Fitting a nanobody to DNA polymerase III subunit delta

A protein surface that mixes greasy side chains with charged ones poses an awkward problem. Covering the greasy parts is favorable, but every polar group buried along the way loses its water and may need a new partner. This site on DNA polymerase III subunit delta from Candidatus Gottesmanbacteria is such a surface, with leucines and isoleucines beside lysine and aspartate on helices, and a proline and tyrosine on an adjoining loop.

The target sequence: MIKTNITFIHGNDVAGSRKLLSDEKEKFPDHEIISLDGVNISISDLINAGDSISLFAPEKLIIVENFFKNKITKEKEELIKYLNSRMHKYLIIFWDNKEIDKKSLTRNFPNAKIICSSYPPLLFKFLDSIGCINSNLLISMFHDLIREKSTEVIFAMIVRQWRLLLIASDLGKPGLSKMAPWQIHKILKQARNFTFKKLFISYRQLLSIDIKIKNGQSPYSLEQLLDIFLLSL

The starting nanobody: QVQLVESGGGLVQAGGSLRLSCTASGRNLDFEREAWFRQAPGKEREFLATVIWENGKTYYMDSVKGRFTISRDKGKNTVYLQMDSLKPEDTAVYYCTAQKELFSTDYYWGQGTQVTVSS

Here is the predicted structure of the unmutated complex.
Amino acid sequence: MIKTNITFIHGNDVAGSRKLLSDEKEKFPDHEIISLDGVNISISDLINAGDSISLFAPEKLIIVENFFKNKITKEKEELIKYLNSRMHKYLIIFWDNKEIDKKSLTRNFPNAKIICSSYPPLLFKFLDSIGCINSNLLISMFHDLIREKSTEVIFAMIVRQWRLLLIASDLGKPGLSKMAPWQIHKILKQARNFTFKKLFISYRQLLSIDIKIKNGQSPYSLEQLLDIFLLSL
Amino acid sequence: QVQLVESGGGLVQAGGSLRLSCTASGRNLDFEREAWFRQAPGKEREFLATVIWENGKTYYMDSVKGRFTISRDKGKNTVYLQMDSLKPEDTAVYYCTAQKELFSTDYYWGQGTQVTVSS
């Protein structure tokens, strides 16, 4: 049973916040799920979704995505006031793909359950440092990160970084066109510290680590395997 | 067929030192990585230290860092574990292991050598 009808999920760890959204949805298996684009949402959009009769389920769960993507318009302010005046009428989960200021969330949604999934800034410094600093310092940063995020999350981000480095080394800027220019510049510069052959071999090693962990029976933990991987660079 | 044989174990008083040896024999002794583990009675096997052949770099777990040193002699196909400032909690069977590829599933293991540290 939920104590509040409004939940707000946000943060720059989009995979983590999507997982949290999925976990929250699973709490309502007998609800009809109605997803709304929150970018330009109106009061009438909410009322039409929430007040319509469901033929498929006794209750509704409304998902509003990216409500804070743009500036809060007068129409969004009115929607906020409407929801706050009728706190128990709708079961709503807001999800934003970025981290929203906590004071802003608390001011706009004082009774909402707020859940944040964000990467620590050290994670990006660590990922950017691969190939650029000595192994001992890189391993030290890795151990600092484990105190803030699970080893599995950090492993996934290392794999993602390696895919970007491979694309940069093989295809260059055209392979990275979906990224912001400052991100492309950083990846291209970092990729120059490796040959394509070294990147490819290292990527296969990351896949071998993944297989070992999923199959069990390794005499090493994931943390220890990653220590050895970083040491081998 | 690769064989690893540990030697150099024994009884030593706390604060003392021992040097363990792990000698490889057989064909195709081109290992990419070698490591030392230990297992105390009733405990799980514990990773201690590793050396990577390609770059010669070593890594130590915190429990032994500063006290233990892993080294190698390529000419003798031997890896050493120098153990200084030994404590009773270091009492265990010590194993060496080798891998032909850094992250292969195939591990070559020695038979182990007993180290006993008395107070």

Numbering runs sequentially along each chain, not by an antibody scheme. Every structure and binding outcome here is predicted by computer, and none has been measured. A script picks the mutations, and each candidate is made from and compared with the best design so far, called the reference.

The first candidate is Phe103Tyr, in the nanobody's CDR3 loop. Phe103 nestles among the target's Gln205, Ile209, Leu225, Ile228 and Phe229, and its backbone hydrogen bonds to Lys212. In this variant, predicted recognition of the target is far poorer. No reliable binding pose emerges, perhaps because the added hydroxyl is costly to bury in a mostly nonpolar pocket.

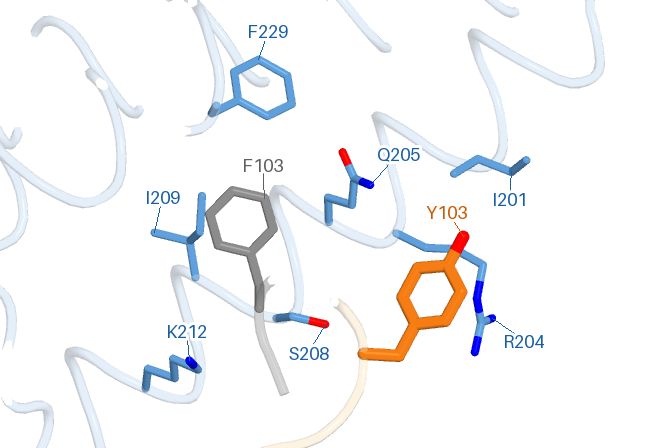
Phe103Tyr is overlaid on the earlier pose, with the old side chain gray, the new one orange, and target residues including Ile209 and Phe229 blue. Throughout, dashed lines are the polar contacts of just the one model drawn; a bond that most other predictions lack is treated as absent in the text.

Ile52Thr changes a CDR2 residue that rests against the target's Leu231 and Ser232. The variant is predicted to perform far worse than the reference, and it cannot be placed with confidence. Threonine is smaller and more polar, so it probably covers Leu231 poorly.

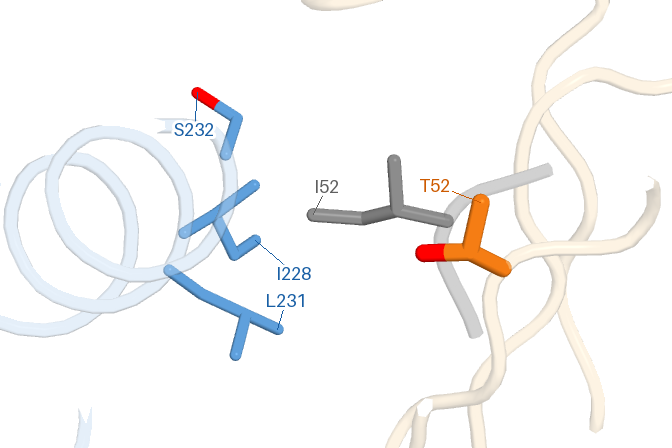
Ile52Thr is shown beside target Ile228, Leu231 and Ser232.

Tyr59Glu replaces a CDR2 ring that lies against target Ile139 and Asp227 and hydrogen bonds to the latter. The modelled interface is much worse than that of the reference, with no dependable pose. A likely reason is that glutamate gives up the ring's packing while bringing a negative charge close to Asp227.

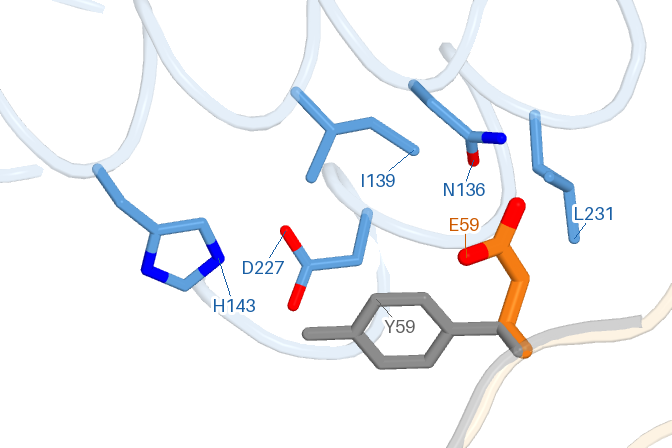
Tyr59Glu is overlaid on the earlier pose near target Ile139, His143 and Asp227.

Ile52Val trims one carbon from the side chain touching target Leu231 and Ser232. The thing to know is that it greatly weakens the predicted interaction, leaving the binding mode uncertain. Valine is still nonpolar, which suggests that this position needs reach as well as greasiness.

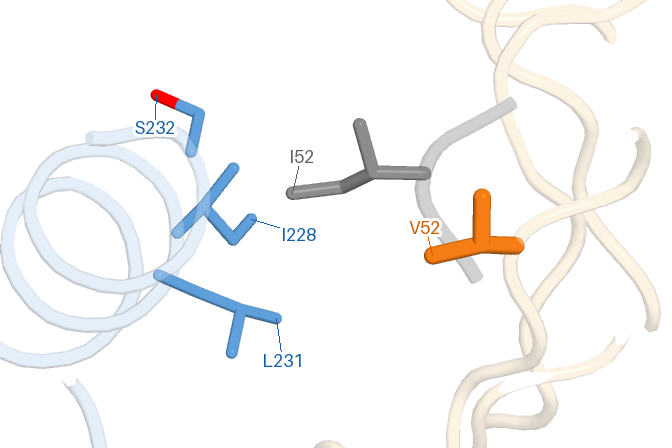
Ile52Val appears with target Ile228, Leu231 and Ser232.

Ala35Trp alters a CDR1 residue that only grazes target Tyr220. Predicted recognition is far poorer in this variant, and no convincing complex forms. The alanine may occupy a space too tight for a large ring.

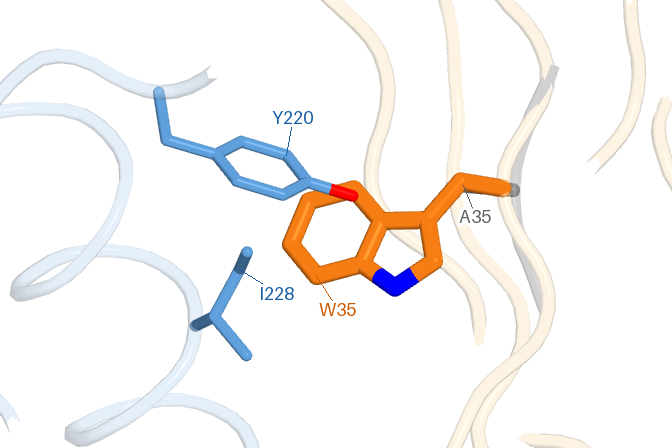
Ala35Trp is overlaid on the earlier pose by target Tyr220 and Ile228.

Ile52Leu rearranges the side chain facing target Leu231 and Ser232. This variant is predicted to perform better, and it becomes the reference. Leucine touches the same two residues, so the contacts alone do not explain the gain. It has the same volume but branches farther from the backbone, which may fit the surface more comfortably.

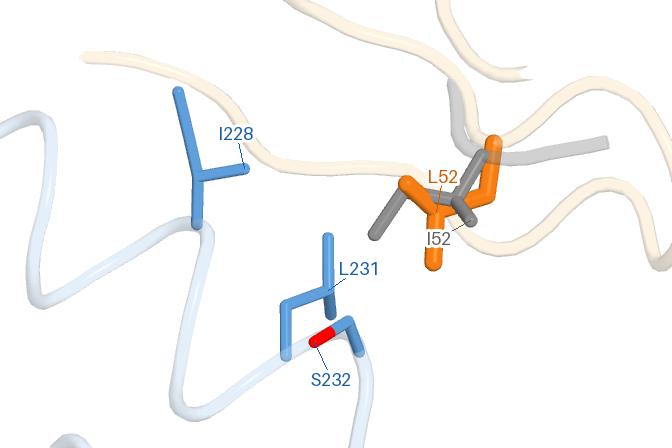
Ile52Leu is drawn against target Ile228, Leu231 and Ser232.

Ala35Val adds two methyl groups to the CDR1 alanine at the edge of target Tyr220. Its computed interface is far worse than the reference's, and its placement is unreliable. With both valine and tryptophan faring badly, there seems to be little spare room here.

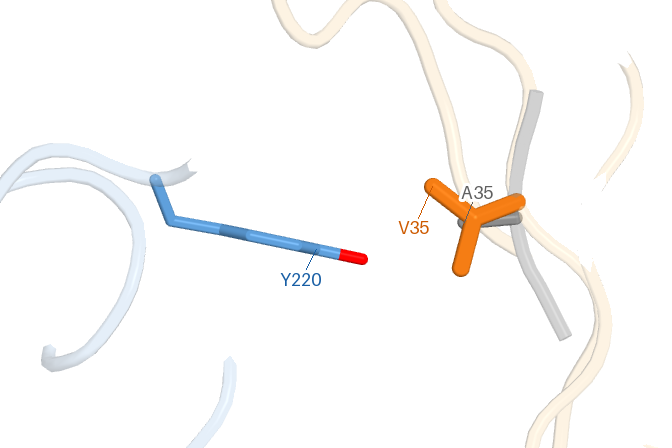
Ala35Val is shown next to target Tyr220.

Tyr107Phe removes the hydroxyl from a CDR3 residue that hydrogen bonds to target Lys212 and leans on Lys212, Pro219 and Tyr220. The mutation leaves the predicted interaction about where it was, so it is not kept. Phenylalanine loses Lys212 but stays on Pro219 and Tyr220, suggesting that the ring does most of the work.

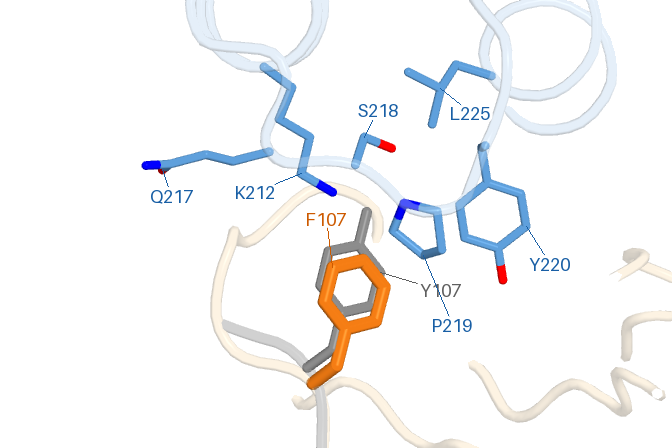
Tyr107Phe appears among target residues including Lys212, Pro219 and Tyr220.

Lys57Asp reverses the charge of a CDR2 residue lying along target Leu231. In this variant, predicted recognition is poorer. Aspartate still touches Leu231, but elsewhere the nanobody's Thr105 loses contact with target Lys212. A short, charged side chain may suit a nonpolar neighbor less well than lysine's long carbon stem does.

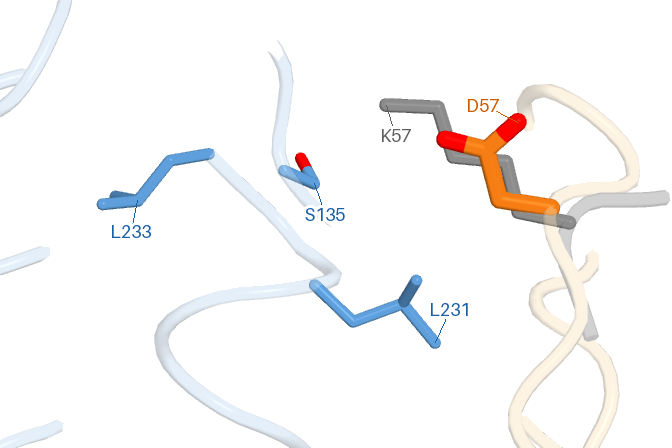
Lys57Asp is shown with target Ser135, Leu231 and Leu233.

Leu52Arg swaps the CDR2 leucine on target Leu231 and Ser232 for a long, positive side chain. The variant is predicted to perform much worse than the reference and has no trustworthy pose. Arginine probably brings too much length and a charge with no partner.

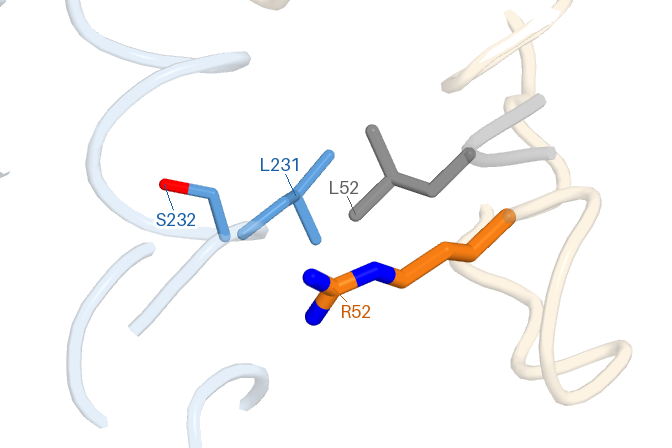
Leu52Arg is drawn beside target Leu231 and Ser232.

Arg33Leu changes a CDR1 residue that hydrogen bonds to target Tyr220 and contacts both Tyr220 and Ile228. The modelled interface is better than the reference's, and the mutation is carried forward with Leu52. Leucine keeps only the Ile228 contact, and the nanobody's Thr105 comes away from target Lys212. Lost contacts hardly explain a gain, but burying arginine beside an isoleucine may have cost more than its hydrogen bond returned.

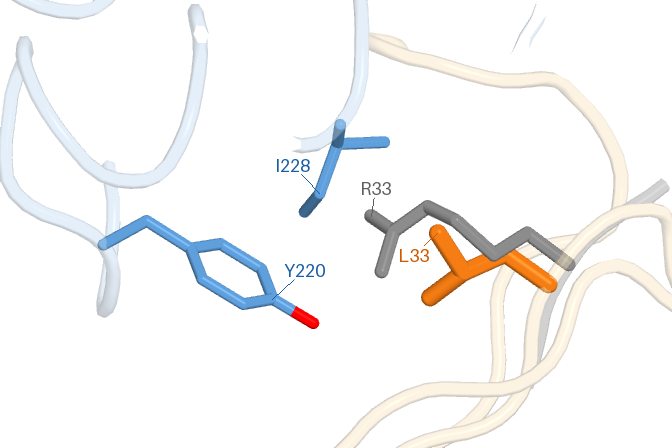
Arg33Leu appears with target Tyr220 and Ile228.

Leu52Gly removes the side chain that meets target Leu231 and Ser232. This sharply weakens the predicted interaction. Glycine makes no lasting contact with the target, so the likely cause is lost packing, perhaps along with a floppier CDR2.

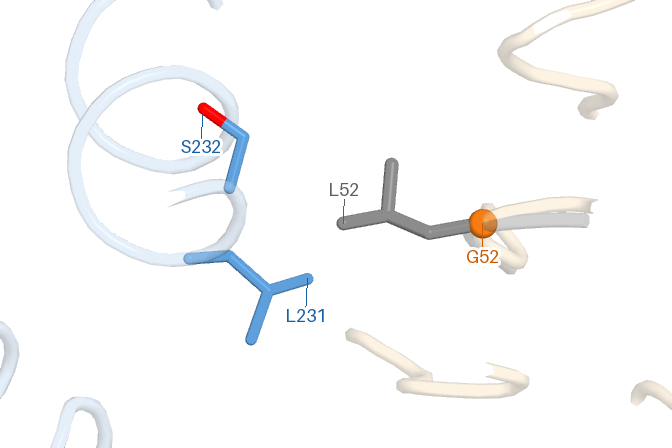
Leu52Gly is shown facing target Leu231 and Ser232.

Ser104Tyr enlarges a CDR3 residue whose backbone hydrogen bonds to target Lys212. Predicted recognition is essentially unchanged, and serine stays. The tyrosine only brushes target Arg204, Ser208 and Lys212, while the nanobody's Tyr107 loses its hydrogen bond to Lys212. The extra bulk apparently finds little to grip.

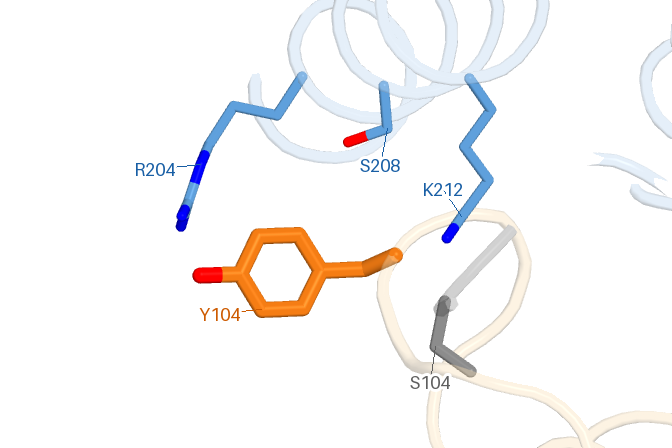
Ser104Tyr is drawn near target Arg204, Ser208 and Lys212.

Thr58Leu alters a CDR2 residue in glancing contact with target Leu231. The variant is predicted to perform on par with the reference and is not adopted. Leucine makes the same faint contact, so this position probably lies too far to the side to matter much.

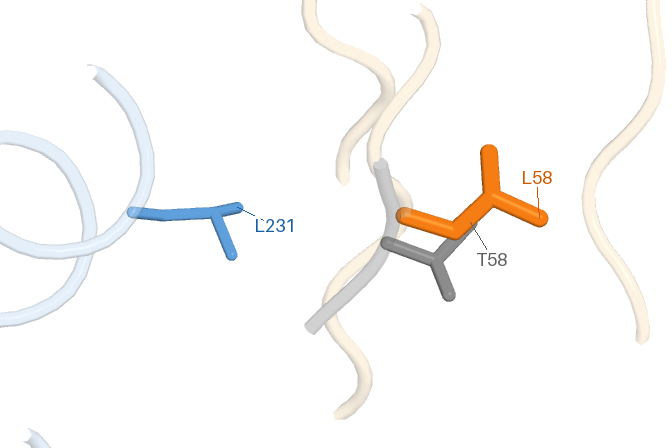
Thr58Leu appears alongside target Leu231.

Phe103Tyr comes up again, now with Leu33 and Leu52 in place and the ring still surrounded by target Gln205, Ile209, Leu225, Ile228 and Phe229. The computed interface is far worse than the reference's. Tyrosine loses Ile228, although it hydrogen bonds to the backbones of Leu225 and Phe229 and, through its own backbone, to Lys212. Those bonds apparently fail to repay the cost of fitting a hydroxyl into this pocket.

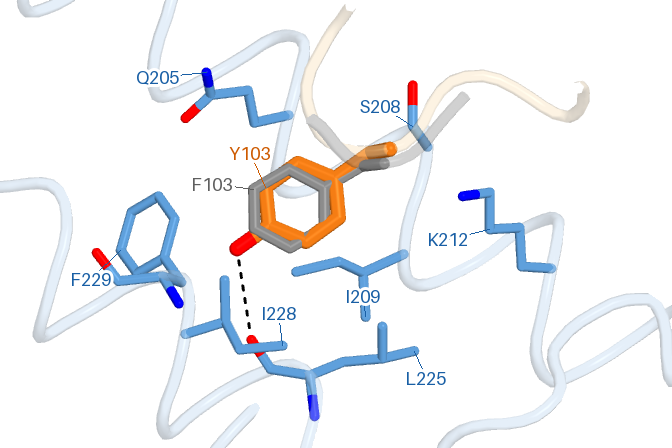
Phe103Tyr is shown among target residues including Ile209, Leu225, Ile228 and Phe229.

Lys57Asn puts a neutral amide in place of the CDR2 lysine on target Leu231. It makes little difference to the predicted interaction, so lysine remains. Asparagine keeps the Leu231 contact and adds a hydrogen bond to that residue's backbone. Since asparagine and aspartate are similar in size, the earlier loss with aspartate probably owes more to charge than to length.

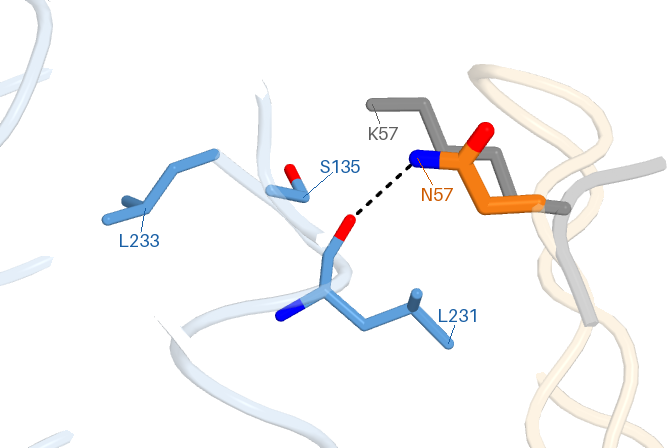
Lys57Asn is drawn with target Ser135, Leu231 and Leu233.

Tyr59Phe takes the hydroxyl off the CDR2 ring that contacts target Ile139 and Asp227 and hydrogen bonds to the aspartate. In this variant, predicted recognition is better, and the mutation is kept. Phenylalanine retains both packing contacts without the hydrogen bond. Taken with the glutamate result, this suggests that the ring is what matters, and that the hydroxyl may cost more to strip of water than it earns.

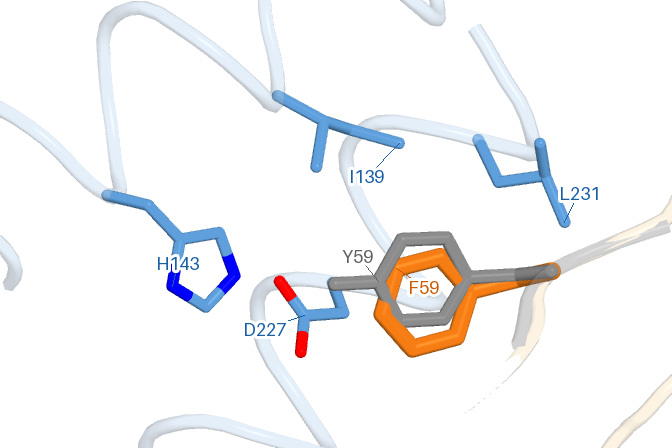
Tyr59Phe appears beside target Ile139, His143, Asp227 and Leu231.

The best design overall is Arg33Leu + Ile52Leu + Tyr59Phe. It is predicted to be far better than the starting nanobody, and its interface is modelled with confidence.

Its sequence: QVQLVESGGGLVQAGGSLRLSCTASGRNLDFELEAWFRQAPGKEREFLATVLWENGKTFYMDSVKGRFTISRDKGKNTVYLQMDSLKPEDTAVYYCTAQKELFSTDYYWGQGTQVTVSS

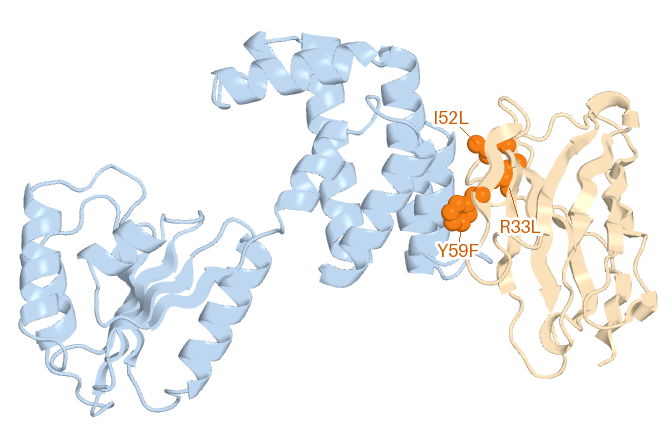
The whole final complex shows the target in pale blue and the nanobody in pale orange, with Leu33, Leu52 and Phe59 as orange spheres.

For this target, the predictions favor closely fitted nonpolar side chains at the heart of the interface. That means phenylalanine at nanobody position 103 for the pocket around target Ile209, Leu225 and Phe229, leucine at 52 against Leu231 and Ser232, leucine at 33 against Ile228, and phenylalanine at 59 against Ile139 and Asp227. Either tyrosine or phenylalanine at 107 covers the target's Pro219 and Tyr220. The nanobody's framework residues Phe37, Phe47, Met61 and Trp109 also contact that loop or nearby Gln224, though no candidate tests them.

Nanobody positions 58 and 104 tolerate the larger residues tried without benefit, and 57 accepts lysine or asparagine. The predictions argue against enlarging Ala35, shortening or charging Leu52, placing an acid at 57 or 59, and adding a hydroxyl at 103. At this site, they favor a snug nonpolar fit over an extra hydrogen bond.